User: The target is a DUF3617 family protein from Cohaesibacter: MASLLKATLLLFGLMGLMTTSVAAQSESCVQSRTIGNWENPFAGNRSDLTKLEVRAICNDQTVPHIQIKAYTACAPRDCTWGRSIAHRFDDTSFQVSYRTFFAKRTVTVSINGKRMDAQVFDDYHDRRKPDEMRKFVLWKK
The starting nanobody, numbered sequentially along its chain, is: QVQLVESGGGLVQAEGSLRLSCLVSGDFFSIYLLGWYRQAPGKQREFVARIFNFGFTTYADSVRGRFTISKDNSKKTLYLQMGSLQPEDTAVYYCRLYSGREYWGQGTQVTVSS

This is the structural model for those sequences.
């Protein structure tokens, strides 16, 4: 009984290490607050960014690839620039590009909580049109 | 390897201003996401401001309009200009660099007295 209790106390210390290990790392590949739909309710102009759909592509236990589908104000429904693989700066910051008919569109996002700040850089194919930089705020739905 | 050293912290009165600096040194890629985070006693570290290499900046709601992040590429220095400081801004402020790997400075204390 006394030696078993002493062994139990030693095992508590070892269990503490194992518990800390498990708590630190059992992260799921899709366990990110960035995943989901982000919407801009204040899109008023044609081609304004209206929604970004962020999803993860998981391959085993590697850092997931992030795909982003972009939607823009269009009549009678939103248009899309399509879905593309994003460059990851970190868990909350991404950049993605789309080649559209009139321009190469580069979207950069920075997420804090339920707010996403987005920049769209429009590199127009027509050299007579100046490049544009537009900013949007999107909110987690 | 990359090293980040913050400076410019201190004690300041409410409504005052302070400028933090972060010197980035060592061998590394030229592309960086740089930012400021802060940690008040007993709280988790929280995002303050972020700047991308191409100049896009973002802020936490609690500091938007009061703080300005900037950088000087020639001096490899990140700045945080803090204005209209309040006691709630009291924290250790950390410089962060992320480019596939995360680097942190040691932090600089900012204390705002009422």
């Amino acid at each position: 009984m006394a030696s078993l209790l002493k062994a139990t106390l030693l095992l508590f210390g070892l269990m503490g290490l194992m518990t800390t290990s498990v708590a630190a790392q059992s992260e799921s590949c899709v366990q990110s607050r960035t995943i989901g739909n982000w919407e801009n309710p204040f899109a008023g102009n044609r081609s304004d960014l209206t929604k970004l759909e962020v999803r993860a592509i998981c391959n085993d236990q590697t850092v997931p690839h992030i795909q982003i589908k972009a939607y823009t104000a269009c009549a009678p429904r939103d248009c899309t620039w399509g879905r593309s693989i994003a460059h990851r700066f970190d868990d909350t910051s991404f950049q993605v590009s789309y080649r559209t008919f009139f321009a190469k569109r580069t979207v950069t996002v920075s997420i804090n909580g339920k707010r996403m700040d987005a920049q769209v850089f429009d590199d127009y194919h027509d050299r007579r049109k100046p490049d544009e930089m537009r900013k949007f705020v999107l909110w987690k739905k | 390897q990359v090293q980040l050293v913050e400076s410019g912290g201190g004690l300041v009165q409410a409504e005052g201003s302070l400028r933090l600096s972060c010197l980035v040194s060592g061998d590394f890629f030229s592309i960086y996401l740089l930012g400021w985070y802060r940690q008040a006693p007993g709280k988790q570290r929280e995002f303050v401001a972020r700047i991308f290499n191409f100049g896009f900046t973002t802020y936490a709601d609690s500091v938007r309009g009061r703080f300005t992040i900037s950088k000087d590429n020639s001096k490899k220095t990140l700045y945080l200009q803090m204005g209209s400081l309040q006691p709630e801004d009291t924290a250790v402020y950390y410089c962060r660099l992320y480019s596939g790997r995360e680097y942190w400075g040691q932090g600089t204390q900012v204390t705002v007295s009422s």
How does it sit?

Reply: Structures and binding effects here are all computed, not measured. The binder lies against the target's strands. Its CDR2 residues Phe52, Phe54 and Phe56 cover a surface around target Thr108, while Arg50 and Thr58 hydrogen-bond to target Ser110. Binder Leu33 and Tyr98 rest on target Phe89, and binder Arg96 and Arg64 form salt bridges with target Asp90 and Asp117, respectively. This is the working design until a mutant beats it.

User: Binder Leu33 and Tyr98 touch target Phe89, and Arg50 bonds to target Thr92, Ser93 and Ser110. Is the binder improved by L33F, R50I and Y98R?

Reply: It appears not; predicted binding worsens greatly, and no reliable pose emerges. Isoleucine cannot make arginine's hydrogen bonds, though any of the edits could be responsible.

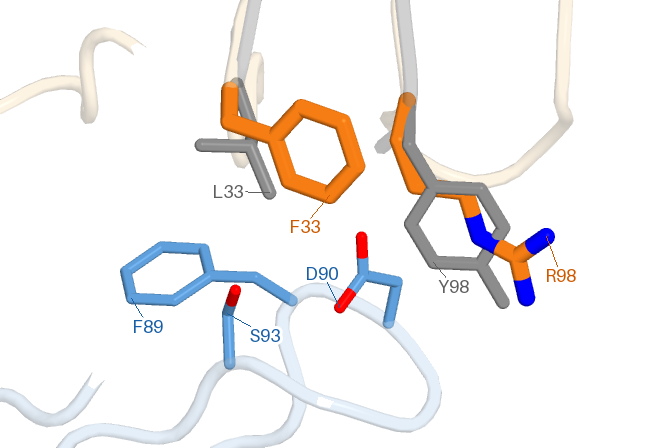
Y98R and L33F overlaid on the earlier pose near target Phe89, Asp90 and Ser93, with old side chains gray, new ones orange and target residues blue. The close-ups each come from a single predicted structure, whose polar contacts are dashed; the text goes by what most predictions agree on, which may be fewer bonds.

User: Binder Phe29, in CDR1, has no steady target contact. What's the predicted effect of F29Q?

Reply: Positive, and strongly so. Gln29 makes no steady contact either, but binder Asn53 gains a hydrogen bond to target Gln95, and Phe54 shifts from target Thr108 to Thr106 and Phe121. The effect is presumably indirect, perhaps through loop shape. F29Q joins the working design.

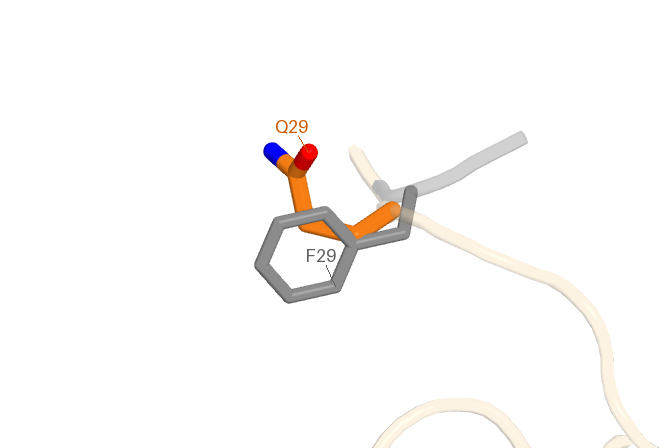
F29Q, with the earlier binder overlaid on the mutant's pose and no target residue close enough to draw.

User: Binder Thr58 touches and hydrogen-bonds to target Ser110. Is predicted binding lower or higher after T58E?

Reply: Far lower, with no dependable pose. Glutamate is longer and would bring negative charge near target Asp117, which probably suits this spot poorly.

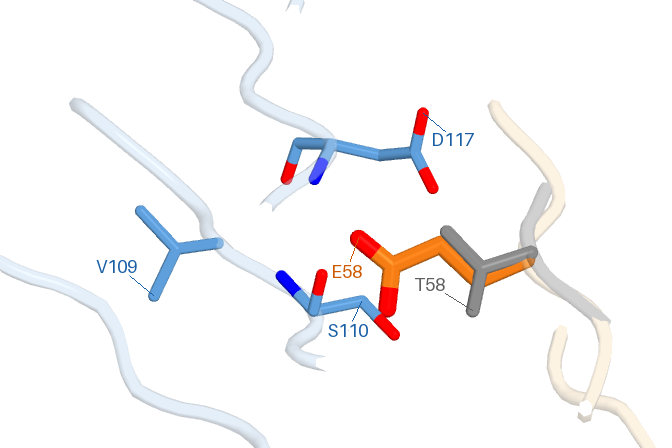
T58E overlaid on the earlier pose near target Val109, Ser110 and Asp117.

User: Binder Phe54 lies against target Thr106 and Phe121. Is binding gained or reduced with F54L?

Reply: Reduced, in the prediction. Leu54 reaches the same partners, and binder Ile31 picks up target His87 and Phe89, but Arg50 loses its links to target Asp90 and Thr92. A flat ring may seat CDR2 better than a branched chain. Phe54 stays.

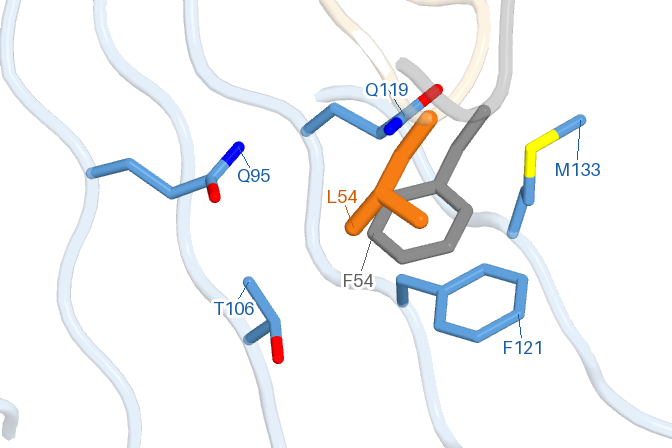
F54L beside target Gln95, Thr106, Gln119, Phe121 and Met133.

User: Binder Ser30 and Ile31 make no steady contact, Leu33 meets target Phe89, and Phe54 meets Thr106 and Phe121. How does a mutant with S30N, I31T, L33P and F54Y compare?

Reply: It probably outperforms the working design, and all four edits carry forward. Pro33 keeps target Phe89, Tyr54 lies on Phe121 and Met133, and Asn30 and Thr31 stay off the target. Proline may stiffen CDR1 while tyrosine preserves the ring, but no single edit can take the credit.

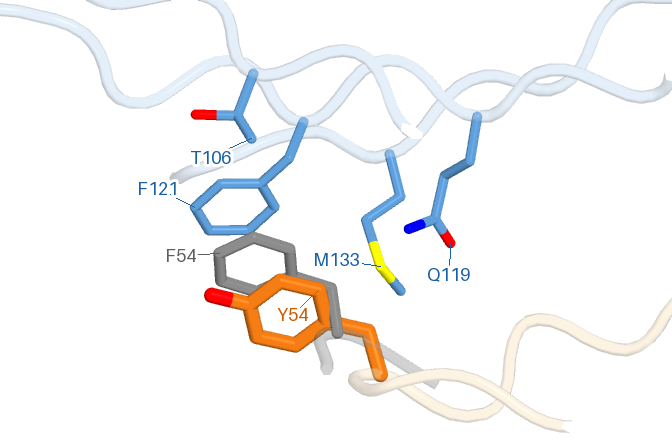
F54Y beside target Thr106, Gln119, Phe121 and Met133.

User: Binder Tyr98, in CDR3, rests on target Phe89. Up, down or flat: binding after Y98G?

Reply: Down, as modelled. Gly98 loses the contact. Binder Ser99 moves onto Phe89, and Arg50 and Asn53 gain hydrogen bonds, yet these apparently cannot replace a sizeable side chain against that ring. Tyr98 stays.

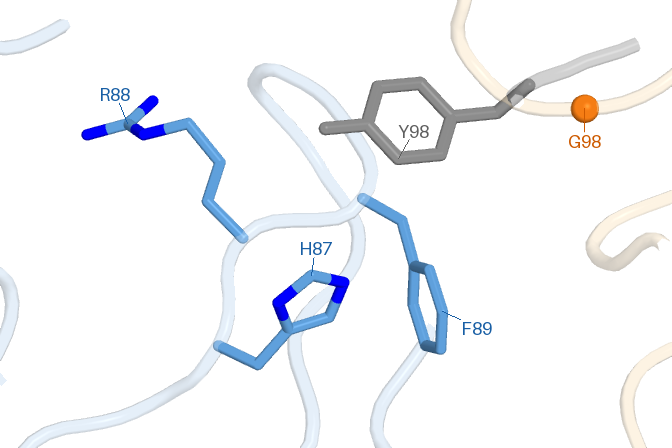
Y98G beside target His87, Arg88 and Phe89.

User: Binder Phe52 spans target Phe89, Ser93, Thr108 and Ser110. Tyr54 covers Phe121 and Met133, Phe56 covers Thr108 and Asp117 through Gln119, and Tyr98 touches Phe89. Do F52L, Y54F, F56Y and Y98K improve the binder?

Reply: It appears not; predicted binding falls sharply, and the pose is uncertain. Losing the central ring at 52 or putting a charge at 98 could be costly, but the causes cannot be separated.

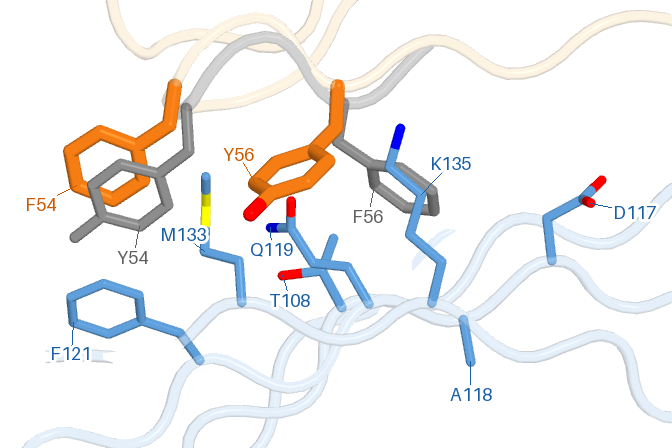
F56Y and Y54F overlaid on the earlier pose near target Thr108, Asp117, Gln119, Phe121 and Met133.

User: Binder Tyr32 and Tyr98 touch target Phe89, while Tyr59 grazes target Asn112. What's the predicted effect of Y32R, Y59F and Y98H?

Reply: Strongly negative. Arg32 leaves the target, His98 only brushes Phe89, and Phe59 still grazes Asn112. Binder Arg50 also loses its bond to target Thr92. Thinner cover over Phe89 is a plausible cause.

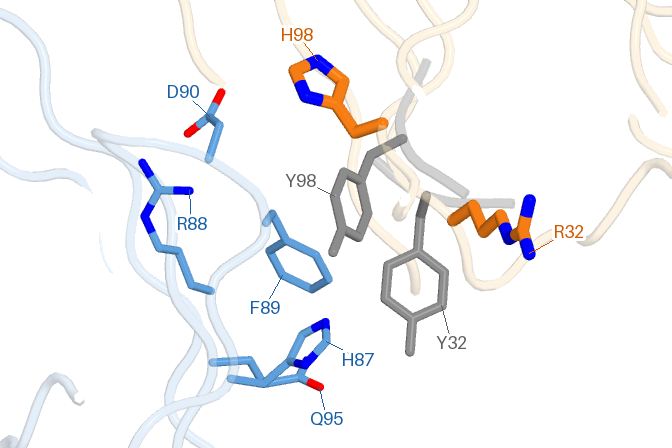
Y98H and Y32R beside target His87, Arg88, Phe89, Asp90 and Gln95.

User: Binder Arg96 forms a salt bridge with target Asp90. Is predicted binding lower or higher after R96N?

Reply: Lower. Asn96 holds no steady contact, and binder Tyr98 slips off target Phe89, although Arg50 and Asn53 gain hydrogen bonds. Short, neutral asparagine probably lacks the reach and charge that Asp90 calls for. Arg96 stays.

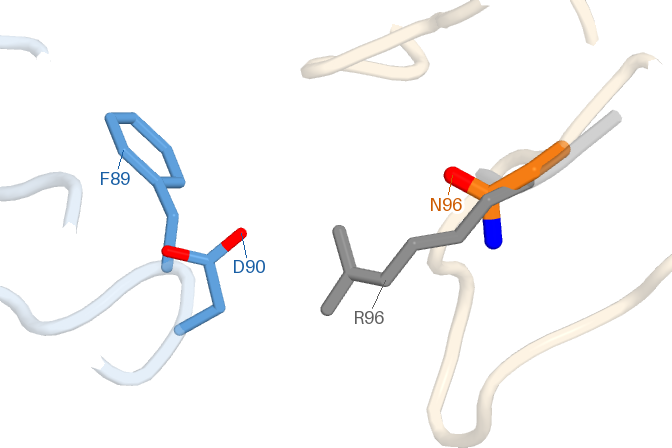
R96N beside target Phe89 and Asp90.

User: Binder Arg50 bonds to target Asp90, Thr92 and Ser110, Phe52 spans Phe89 to Ser110, and Thr58 contacts Ser110 and Asp117. Is binding gained or reduced with R50E, F52T and T58S?

Reply: Greatly reduced, by prediction, with no trustworthy pose. Glutamate would face the like-charged Asp90, and the two smaller side chains would cover less surface. Each may contribute.

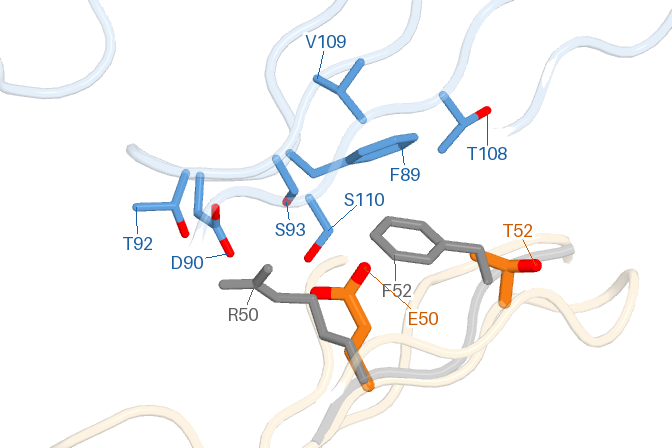
F52T and R50E overlaid on the earlier pose near target Phe89, Asp90, Thr92, Ser93, Thr108 and Ser110.

User: Binder Arg50 has those same bonds, Tyr54 covers target Phe121 and Met133, and Phe56 covers Thr108 and Asp117 through Gln119. How does a mutant with R50S, Y54V and F56M compare?

Reply: It probably underperforms the working design by a wide margin, and its placement is unclear. Removing a salt bridge and two rings together likely strips too much from the interface.

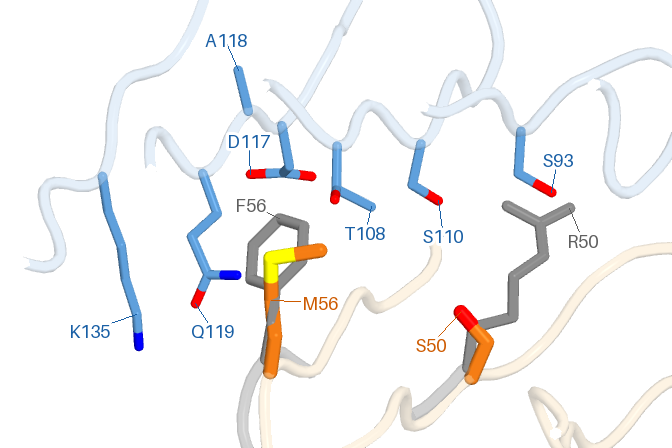
F56M and R50S overlaid on the earlier pose near target Ser93, Thr108, Ser110, Asp117 and Gln119.

User: Binder Asn53 only skims target Gln95, Thr108 and Gln119. Up, down or flat after N53T?

Reply: Up, as computed, so Thr53 enters the working design. It merely brushes Gln119, but binder Tyr37 gains a hydrogen bond to target Asp90, and Arg96 gains one to the backbone of target Phe89. The benefit may come from slightly different seating.

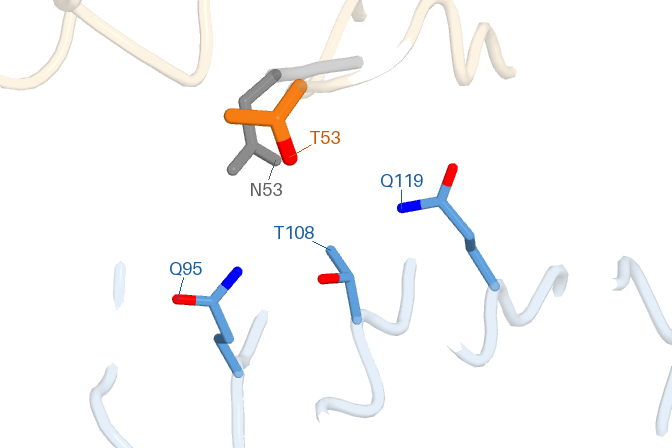
N53T beside target Gln95, Thr108 and Gln119.

User: Binder Gln29 and Leu34 have no steady contact, Thr53 brushes target Gln119, and Tyr54 covers Gln119, Phe121 and Met133. Is the binder improved by Q29F, L34M, T53N and Y54F?

Reply: It appears not; predicted binding worsens markedly. Phe29, Met34 and Asn53 stay off the target, and Phe54 trades target Phe121 for Thr108. The bonds just gained by binder Tyr37 and Arg96 vanish, and Tyr98 moves from target Phe89 to Asp90. Restoring Phe29 is a suspect, given its earlier effect alone.

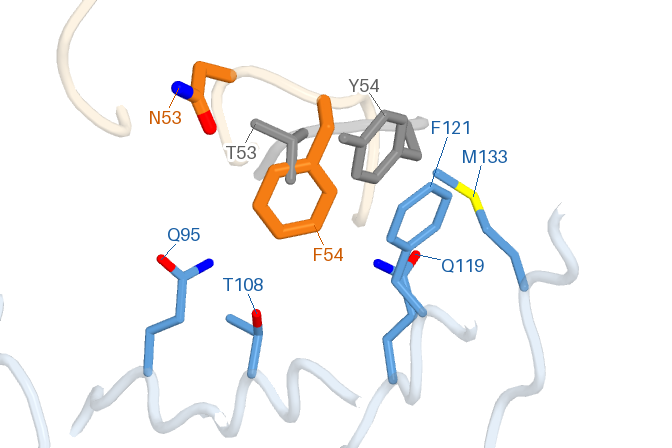
Y54F and T53N beside target Gln95, Thr108, Gln119, Phe121 and Met133.

User: Binder Phe52 spans target Phe89 to Ser110, Tyr59 grazes Asn112, Arg96 bonds to Phe89 and Asp90, and Tyr98 touches His87 and Phe89. What's the predicted effect of F52G, Y59F, R96E and Y98W?

Reply: Very negative, without a credible pose. Glycine would leave a gap, and glutamate would likely repel target Asp90. Phe59 and Trp98 cannot be judged separately.

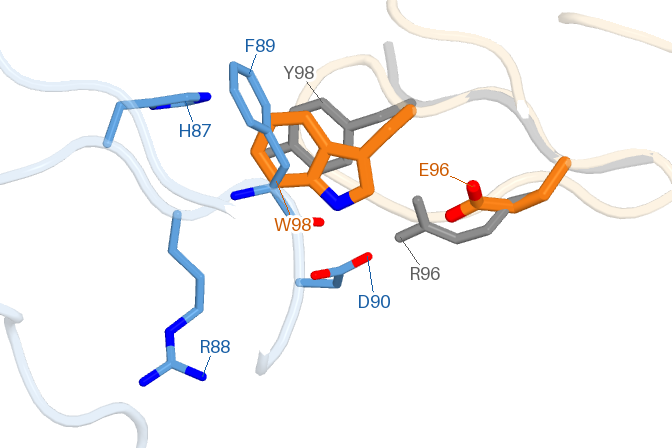
Y98W and R96E overlaid on the earlier pose near target His87, Arg88, Phe89 and Asp90.

User: Binder Thr53 brushes target Gln119, Gly55 has no steady contact, and Tyr98 touches target His87 and Phe89. Is predicted binding lower or higher after T53N, G55D and Y98I?

Reply: Higher, and all three carry forward. Ile98 sits against target Phe89 and Asp90, Asn53 skims the surface, and Asp55 stays clear. The gain comes despite losing the Tyr37 hydrogen bond and Arg96's backbone bond. Isoleucine's hydrophobic bulk may suit Phe89, though its share is not isolated.

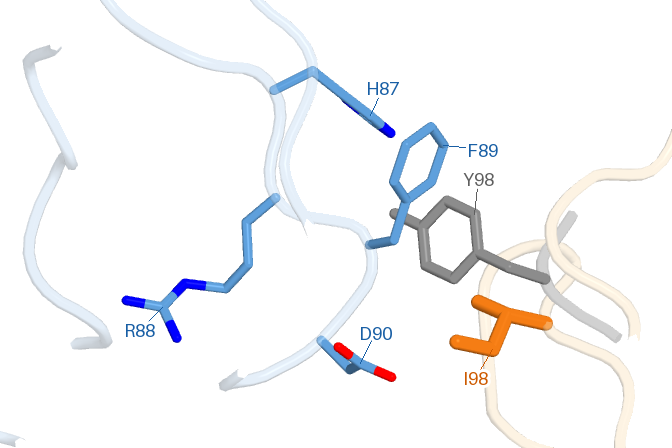
Y98I beside target His87, Arg88, Phe89 and Asp90.

User: Binder Pro33 touches target Phe89, Arg50 bonds to Asp90, Thr92, Ser110 and the Ile111 backbone, Phe52 spans Phe89 to Ser110, and Thr58 contacts Ser110 and Asp117. Is binding gained or reduced with P33S, R50Y, F52Y and T58L?

Reply: It is predicted to be much reduced, and no convincing pose forms. Tyr50 cannot supply the salt bridge, and Leu58 lacks a hydroxyl for Ser110, so lost polar bonds are one likely cause.

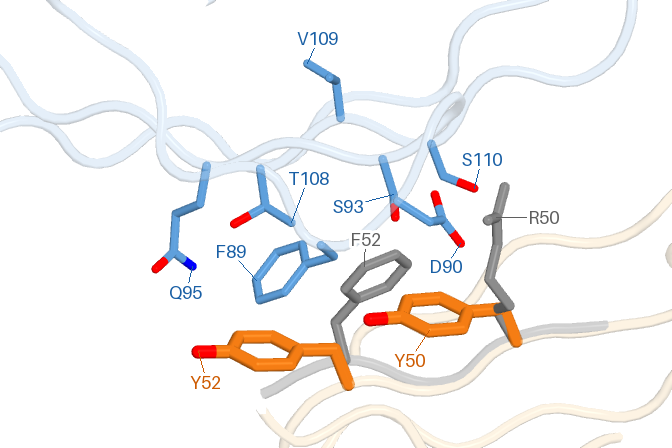
F52Y and R50Y overlaid on the earlier pose near target Phe89, Asp90, Ser93, Gln95, Thr108 and Ser110.

User: Which design is best overall?

Reply: The one carrying F29Q, S30N, I31T, L33P, F54Y, G55D and Y98I. It is predicted to bind far better than the start, with a confidently modelled interface: QVQLVESGGGLVQAEGSLRLSCLVSGDFQNTYPLGWYRQAPGKQREFVARIFNYDFTTYADSVRGRFTISKDNSKKTLYLQMGSLQPEDTAVYYCRLISGREYWGQGTQVTVSS

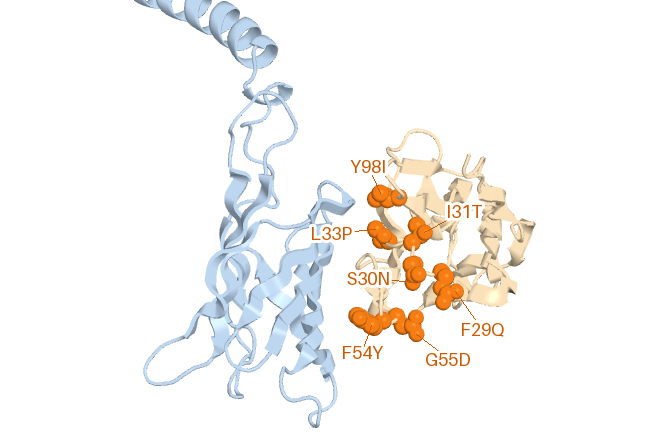
The whole final complex, with the target pale blue, the binder pale orange and side chains that differ from the start as orange spheres.

User: What does this target want from a binder?

Reply: The predictions favor positive charge facing its aspartates: binder Arg50 and Arg96 at target Asp90, and Arg64 at Asp117. They favor a small hydroxyl-bearing residue, Thr58, at target Ser110, and aromatic rings at binder 52, 54 and 56 across the strands. Target Phe89 appears to want nonpolar cover, supplied by Pro33, Phe52 and Ile98. Away from the contacts, glutamine is favored over phenylalanine at binder 29.

They disfavor glutamate at 58, leucine at 54, asparagine at 96 and glycine at 98, each tested alone. Every mutant replacing Arg50, Phe52 or Phe56 also fares much worse in the predictions, but always alongside other edits, so their individual importance is less certain.